Nanobody variants against a ComF family protein

How does a nanobody hold a surface that combines strand backbone, oily side chains and charged helical residues? This site on a ComF family protein from Leptotrichiaceae poses that problem: a binder must cover nonpolar surface while finding partners for the polar groups it takes out of water.

Target: MGIFSFLFDKHEYEIGKTKYEQVKKLAHFYSIENVHFSMYYNDYFRDMIYELKYKRKKYVATAIYSIIRSQVEFVVESQKIEYIICVPTSKERIRDRGFDQVELIFEKFNYPFLKIKKIKNTKKMSKLSKSYQKNLNILHSFDVKNLNLSNKTVLIVDDIITTGATVNEIKKCLEKEYKGIKVLFYSIAISRKFIKSLIAKNL

Starting nanobody: QLQLVESGGGLVQAGGSLRLSCTASGSISFMGWFRQGPGKEREFVATIGVGQGSTTYADSVKGRFTISRDNAKNTLYLQMNSLKSEDTAVYYCAAQDSSYIGLLVWGKGTRVTVSS

Predicted starting complex, target first:
């Protein structure tokens, strides 16, 4: 019966249970280099995360947590992760939604968290060609100062990694600031295009 | 495909001991034990690395449980001492294969029941 039976009418309950079970079936744990993920991006997870992000159904974060709990615990414990860093959501989206969905999911874990700030690099924006404007993530940077992370191992977490541009920029900022830092990534869902790009780099 | 076979579960009195085993059929990088108690979600118990063999334990089992590995037999052990009723669960072996896109594989579990 579980949490869904208390939160839905009969029809909505059956639909919600189906989405949950399909996402649960797709959730495994994969690693390639420093990247860890539970599933490839798919329509069931897209629909589930849409309920959280845009319908503000915060109980969906608890359902996602239950699906990924063992996988996240495995990477944190096996890699001896010392701090988790959530990819920051913009201040505008937090104001519109009332919460940060990545933080809402990952704060359910009893691990140390650190916050970083997204900052905009306005000088580079005026020099970009039209093709670079399609990748807006390269227009952002991150303030990672005053975290005392030299020689630490950190896990950057996100709900969905598509191109990897954001997490790679965070890693670059951290490595510039902190000598000896080890940076790994975890995402609930990941694009096949991103995985193919990692495979291609090793050829 | 990597396969994991657990054994050693059973009924034991509180304060007693039990040793779980997990044999892997292929090459692995990391191994661990998880458990799922009645009406609870699966939770972390212990991990062990392949190279330097470093270990990590959940706070609830630290000092009572010991994870170890026999590389020659490709077998993971969990020695459980000073067992409590709270340790009643299905215990699952987990191991990550050594392929380039490493997959975490789970065993089918072995039941441990701790009676008072």
């Amino acid at each position: 019966m579980g949490i869904f039976s208390f939160l839905f009418d009969k029809h909505e309950y059956e639909i919600g249970k189906t989405k949950y079970e399909q996402v649960k079936k797709l959730a495994h744990f994969y690693s390639i280099e420093n990247v860890h993920f539970s599933m490839y991006y798919n329509d069931y997870f897209r629909d589930m995360i849409y309920e959280l992000k845009y319908k503000r159904k915060k109980y969906v974060a608890t359902a996602i947590y239950s699906i990924i709990r063992s996988q996240v615990e495995f990477v944190v414990e096996s890699q001896k992760i010392e701090y988790i860093i959530c990819v920051p959501t913009s201040k505008e989206r937090i104001r519109d939604r009332g919460f940060d969905q990545v933080e809402l999911i990952f704060e359910k874990f009893n691990y140390p968290f650190l916050k970083i700030k997204k900052i905009k690099n306005t000088k580079k924006m005026s020099k970009l060609s039209k093709s670079y404007q399609k990748n807006l993530n390269i227009l952002h940077s991150f303030d990672v100062k005053n975290l005392n992370l030299s020689n630490k191992t950190v896990l950057i977490v996100d709900d969905i990694i598509t191109t990897g541009a954001t997490v790679n920029e965070i890693k670059k900022c951290l490595e510039k600031e902190y000598k000896g830092i080890k940076v790994l990534f975890y995402s609930i869902a990941i694009s096949r295009k991103f995985i193919k790009s990692l495979i291609a780099k090793n050829l | 495909q990597l396969q994991l076979v657990e054994s050693g579960g059973g009924l034991v009195q509180a304060g007693g001991s039990l040793r779980l085993s997990c044999t892997a059929s292929g090459s692995i990088s990391f191994m661990g034990w998880f458990r799922q108690g009645p009406g609870k979600e699966r939770e972390f118990v212990a991990t062990i690395g392949v190279g330097q063999g470093s270990t990590t334990y959940a706070d609830s089992v630290k000092g009572r449980f010991t994870i170890s590995r026999d590389n020659a037999k490709n077998t993971l052990y969990l020695q459980m001492n000073s067992l409590k009723s709270e340790d009643t669960a299905v215990y699952y072996c987990a191991a990550q294969d050594s392929s380039y896109i490493g997959l975490l594989v789970w065993g089918k579990g072995t039941r441990v029941t701790v009676s008072s």

Numbering runs sequentially along each chain, without an antibody scheme. All structures and effects on binding here are computed, and none has been measured. Each design is compared with the reference, the best so far, which is initially the starting nanobody.

Problem. Binder G102 and L104 make backbone hydrogen bonds with target S31 and F29, respectively, and L104 also rests against target F29 and F74. What do G102Y and L104F do together?

Solution. Predicted affinity falls sharply, and no reliable pose emerges. The two rings may crowd the backbone pairing, though their effects cannot be separated.

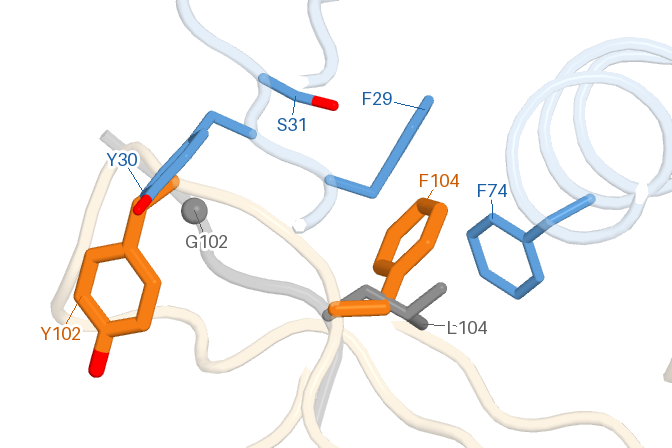
G102Y and L104F are overlaid on the reference pose, with old side chains gray, new ones orange, and target F29, Y30, S31 and F74 blue. Each close-up shows one of several predicted models, with close polar atoms joined by dashes; the description keeps to bonds found in a majority of the models.

Problem. Binder Q96 hydrogen-bonds to target S31 and touches F74. How does Q96M fare?

Solution. It is predicted to improve binding greatly and becomes the reference. Methionine gives up the hydrogen bond and lies against target F29, S31 and F74. Its flexible, nonpolar chain plausibly suits these aromatic neighbors, at least in this setting.

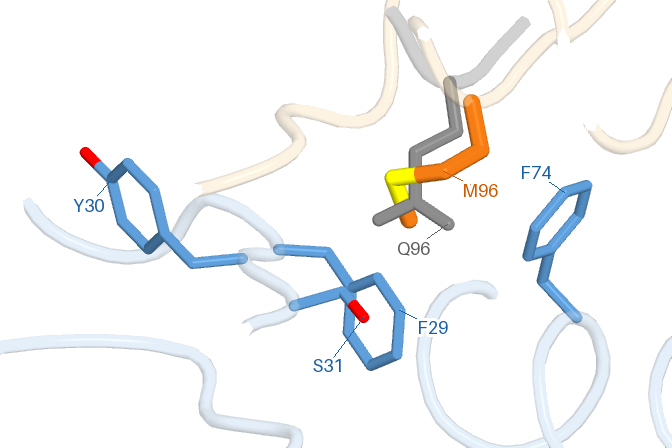
Q96M is shown with target F29, Y30, S31 and F74.

Problem. Binder T56 now hydrogen-bonds to target E77 and touches K80, while binder M96 meets target F29, S31 and F74. What follows from T56Y with M96L?

Solution. The pair is computed to be strongly unfavorable. Leucine keeps methionine's partners, while tyrosine retains K80 but loses the bond to E77. That loss may matter, as may leucine's branched shape.

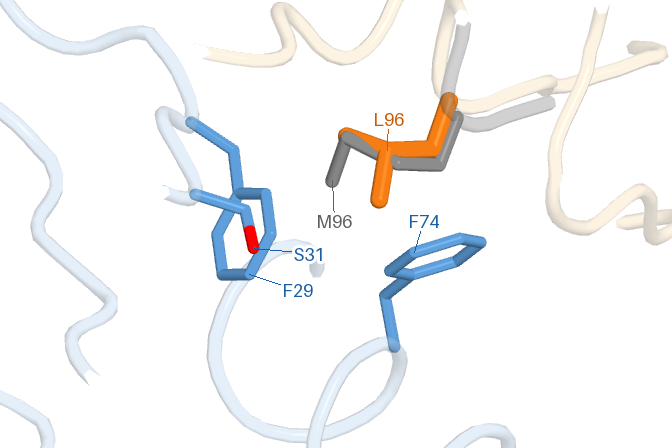
M96L appears beside target F29, S31 and F74.

Problem. Binder G102 pairs with the backbone of target S31, and binder L103 leans on target Y30. What if G102E comes with L103I?

Solution. This design is far inferior by the score, and its placement is uncertain. A long, charged side chain may be hard to house where the backbones meet, but this pair does not isolate it.

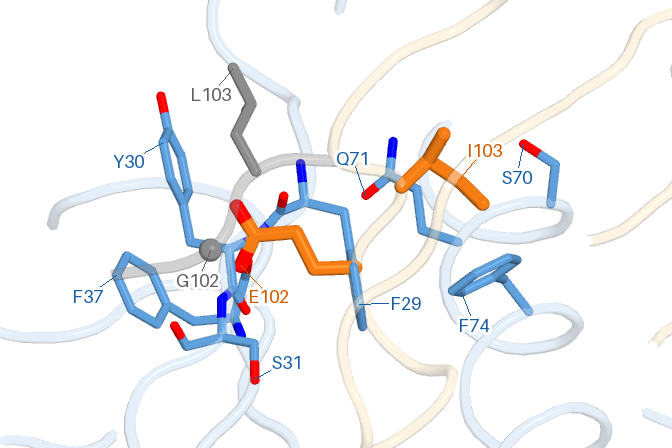
G102E and L103I are superimposed on the reference pose among target F29, Y30, S31, F37, S70, Q71 and F74.

Problem. Consider again binder T56, contacting target E77 and K80, and binder L103, against target Y30. How do T56I and L103Y compare?

Solution. Together they are predicted to impair binding severely, leaving no trustworthy pose. Isoleucine is branched like threonine but has no hydroxyl to offer E77, which is one possible cause; tyrosine's bulk is another.

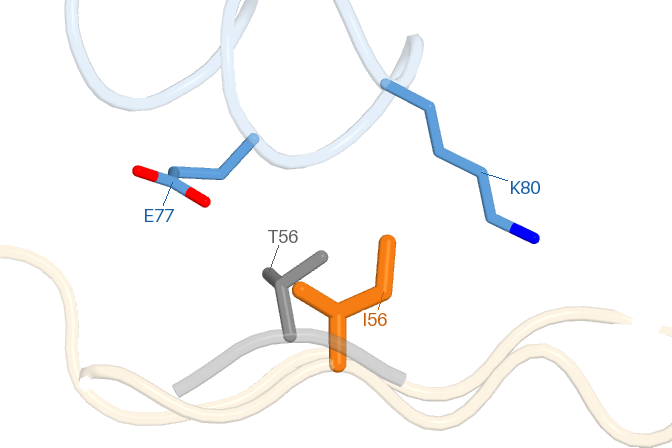
T56I is drawn with target E77 and K80.

Problem. Binder I28 makes no lasting contact with the target. What does I28V do?

Solution. Predicted affinity rises, and this design becomes the reference. Valine has no steady target contact either, but binder T47 now reaches target F74, and binder T56 shifts its hydrogen bond to the backbone of target E77. An indirect adjustment of the binder's fit is possible.

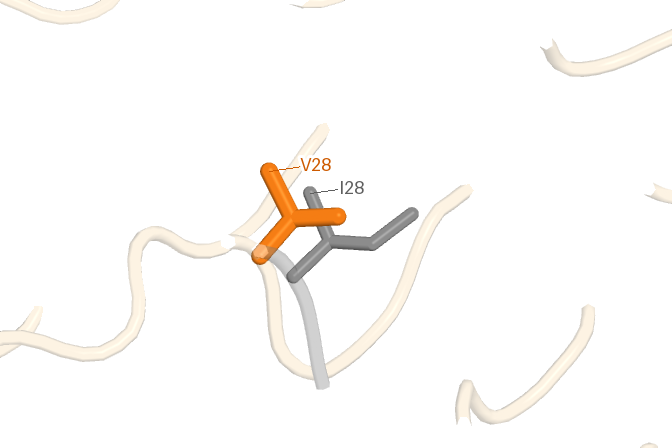
I28V is shown with no target residue near enough to draw.

Problem. With V28 in place, binder M96 still touches target F29, S31 and F74. What happens on reverting it with M96Q?

Solution. Predicted affinity is about unchanged, and the reference keeps M96. Glutamine lies against F29 and F74, while binder T47 loses its F74 contact. Methionine's earlier advantage thus seems to depend on context, in a way the contacts do not fully explain.

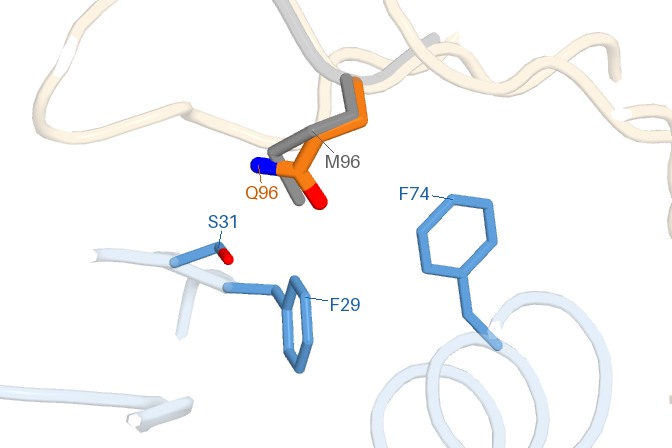
M96Q is seen alongside target F29, S31 and F74.

Problem. What about M96G, which removes the binder side chain facing target F29, S31 and F74?

Solution. It is predicted to diminish binding greatly. The nanobody takes a different pose, in which glycine only grazes target S70. The aromatic patch probably needs a side chain here, which both methionine and glutamine supply.

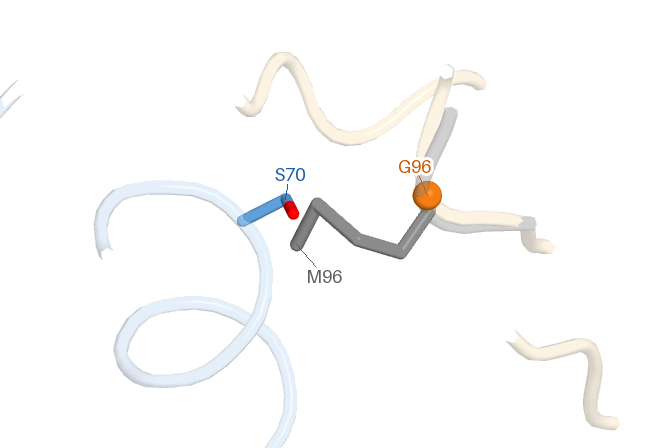
M96G is shown near target S70, with the old binder laid onto the new pose.

Problem. Binder L103 rests on target Y30. How does L103I behave by itself?

Solution. It is computed to be roughly neutral, so the reference stands. Isoleucine keeps the Y30 contact, as might be expected of a similar nonpolar group. This points to G102E as the likelier liability in their earlier pairing.

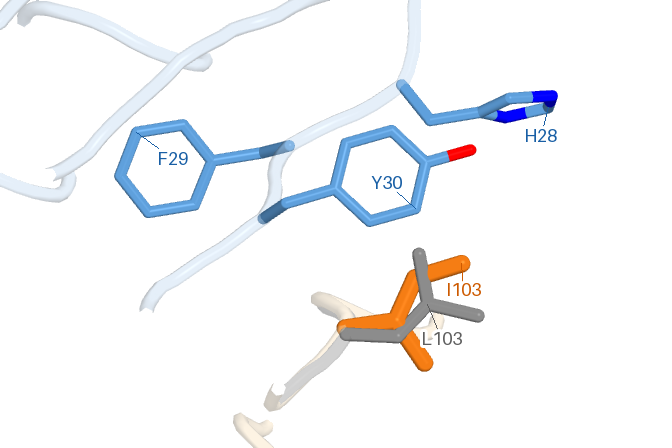
L103I appears with target H28, F29 and Y30.

Problem. Binder T56 bonds to the backbone of target E77 and sits against E77 and K80. What does T56H bring?

Solution. Predicted affinity falls steeply. Histidine touches and hydrogen-bonds to E77, but the backbone bond and K80 contact disappear. Binder F34 and T47 lose contact with target S70 and F74, respectively, while binder E41 and A94 gain target R69 and F74. The larger ring seems to disturb how the nanobody sits along the helix.

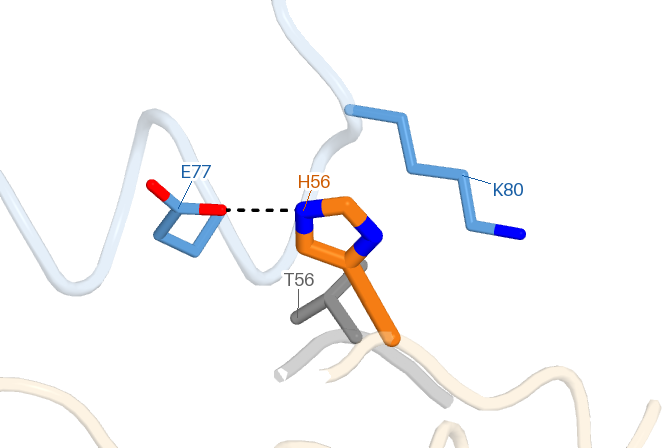
T56H is pictured with target E77 and K80.

Problem. Binder G102 shares a backbone hydrogen bond with target S31. What is the effect of G102P?

Solution. The change is computed to be highly unfavorable, with no dependable pose. Proline lacks an amide hydrogen and restricts backbone angles, either of which could disrupt strand pairing.

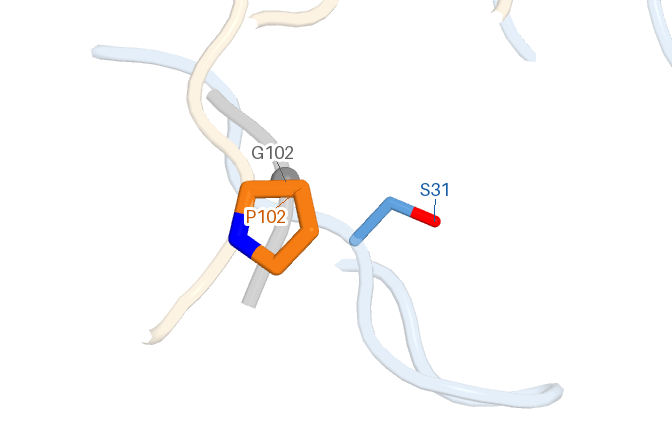
G102P is shown beside target S31.

Problem. Binder T47 touches target F74 and S78; binder L104 pairs with the backbone of target F29 and contacts F29 and F74. How do T47F and L104F fare together?

Solution. They are predicted to impair binding heavily, and the binder cannot be placed with confidence. Two added rings may overfill the space around F74, though either change could be responsible.

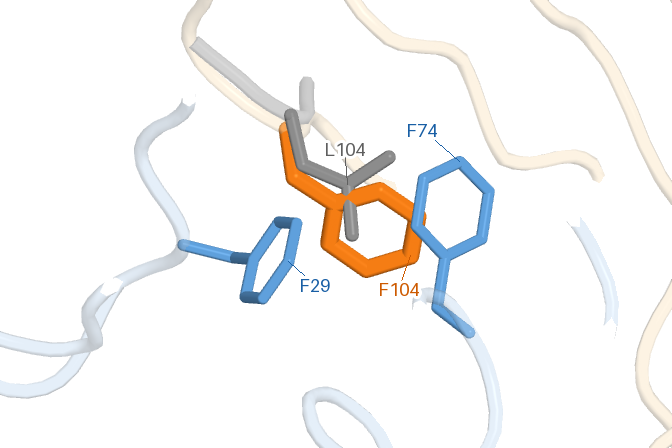
L104F is drawn with target F29 and F74.

Problem. Binder F30 lies against target F74 and S78, and binder G102 pairs with target S31. What comes of F30T with G102S?

Solution. The pair is predicted to boost binding, and both changes enter the reference. Threonine contacts only F74, and serine preserves the backbone bond to S31. The backbone of binder G53 gains a hydrogen bond to target K80, while binder M96 loses touch with target S31. Less bulk at position 30 or less flexibility at 102 could help, but neither can take the credit alone.

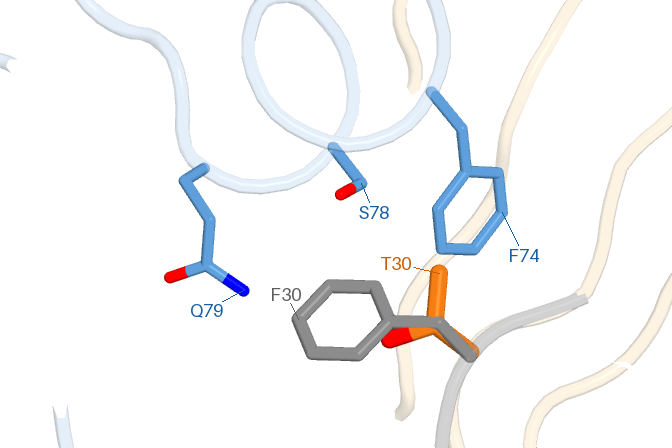
F30T appears with target F74, S78 and Q79.

Problem. Binder L103 now touches target H28 and Y30. What happens when L103E introduces a charge?

Solution. Predicted affinity stays about level, and the reference keeps leucine. Glutamate contacts Y30 but not H28, and the bond from binder G53 to target K80 is lost. Perhaps its methylene groups rest on the ring while its charge stays in water.

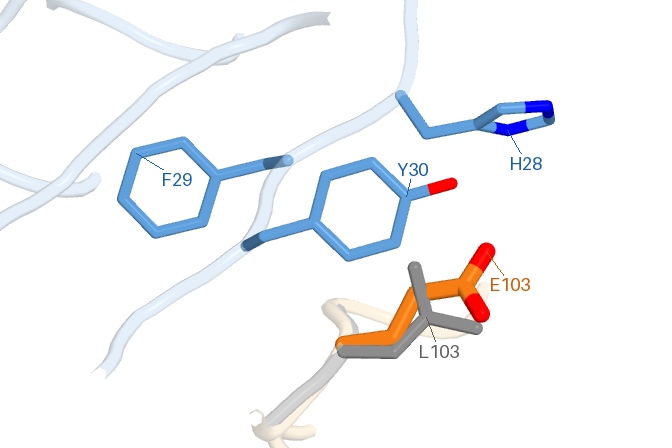
L103E is seen with target H28, F29 and Y30.

Problem. Binder S54 just brushes target K80. What does the added methyl group of S54T do?

Solution. The design is essentially tied by the score and is not carried forward. Threonine makes fuller contact with K80, but touching a flexible lysine probably contributes little.

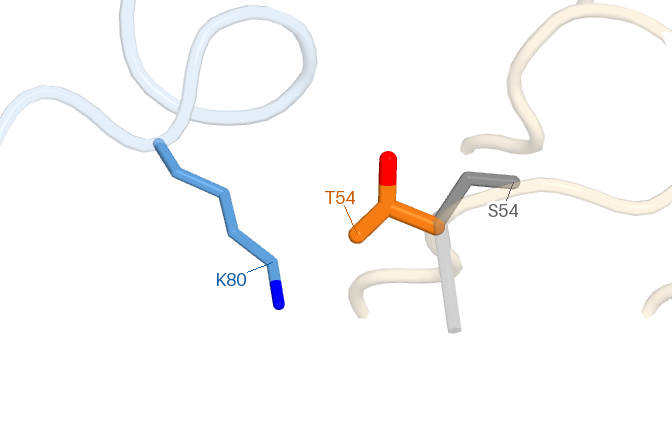
S54T is shown next to target K80.

The best design overall carries I28V, F30T, Q96M and G102S. It is far superior to the start by the score, and its interface is modeled with confidence.

Final nanobody: QLQLVESGGGLVQAGGSLRLSCTASGSVSTMGWFRQGPGKEREFVATIGVGQGSTTYADSVKGRFTISRDNAKNTLYLQMNSLKSEDTAVYYCAAMDSSYISLLVWGKGTRVTVSS

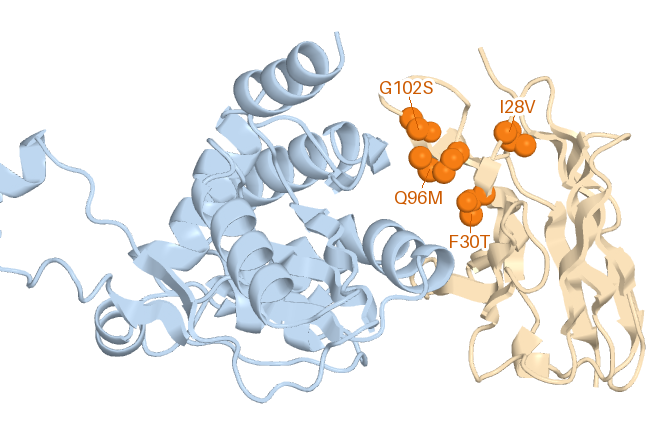
The final complex shows the target in pale blue and the binder in pale orange, with side chains that differ from the start as orange spheres.

What, then, does this target want? The predictions favor a binder whose backbone at positions 102 and 104 pairs with target S31 and F29, using a small residue, serine or glycine, at 102 and leucine at 104. Between them, position 103 accepts leucine, isoleucine or glutamate against target Y30. Around target F74, the favored design places methionine at binder position 96, where glutamine can also serve in some settings, and compact threonines at 30 and 47. Threonine at binder 56 bonds to the backbone of target E77, and valine is preferred to isoleucine at binder 28, outside the interface.

Binder F34, F44 and W106 along the helix, and Y100 and I101 near target I32, also carry the modeled interface, although no design varies them. The predictions argue against proline at 102, glycine at 96 and histidine at 56. Less certainly, because these appear only in paired changes, they discourage tyrosine or glutamate at 102, tyrosine or isoleucine at 56, and phenylalanine at 47 or 104.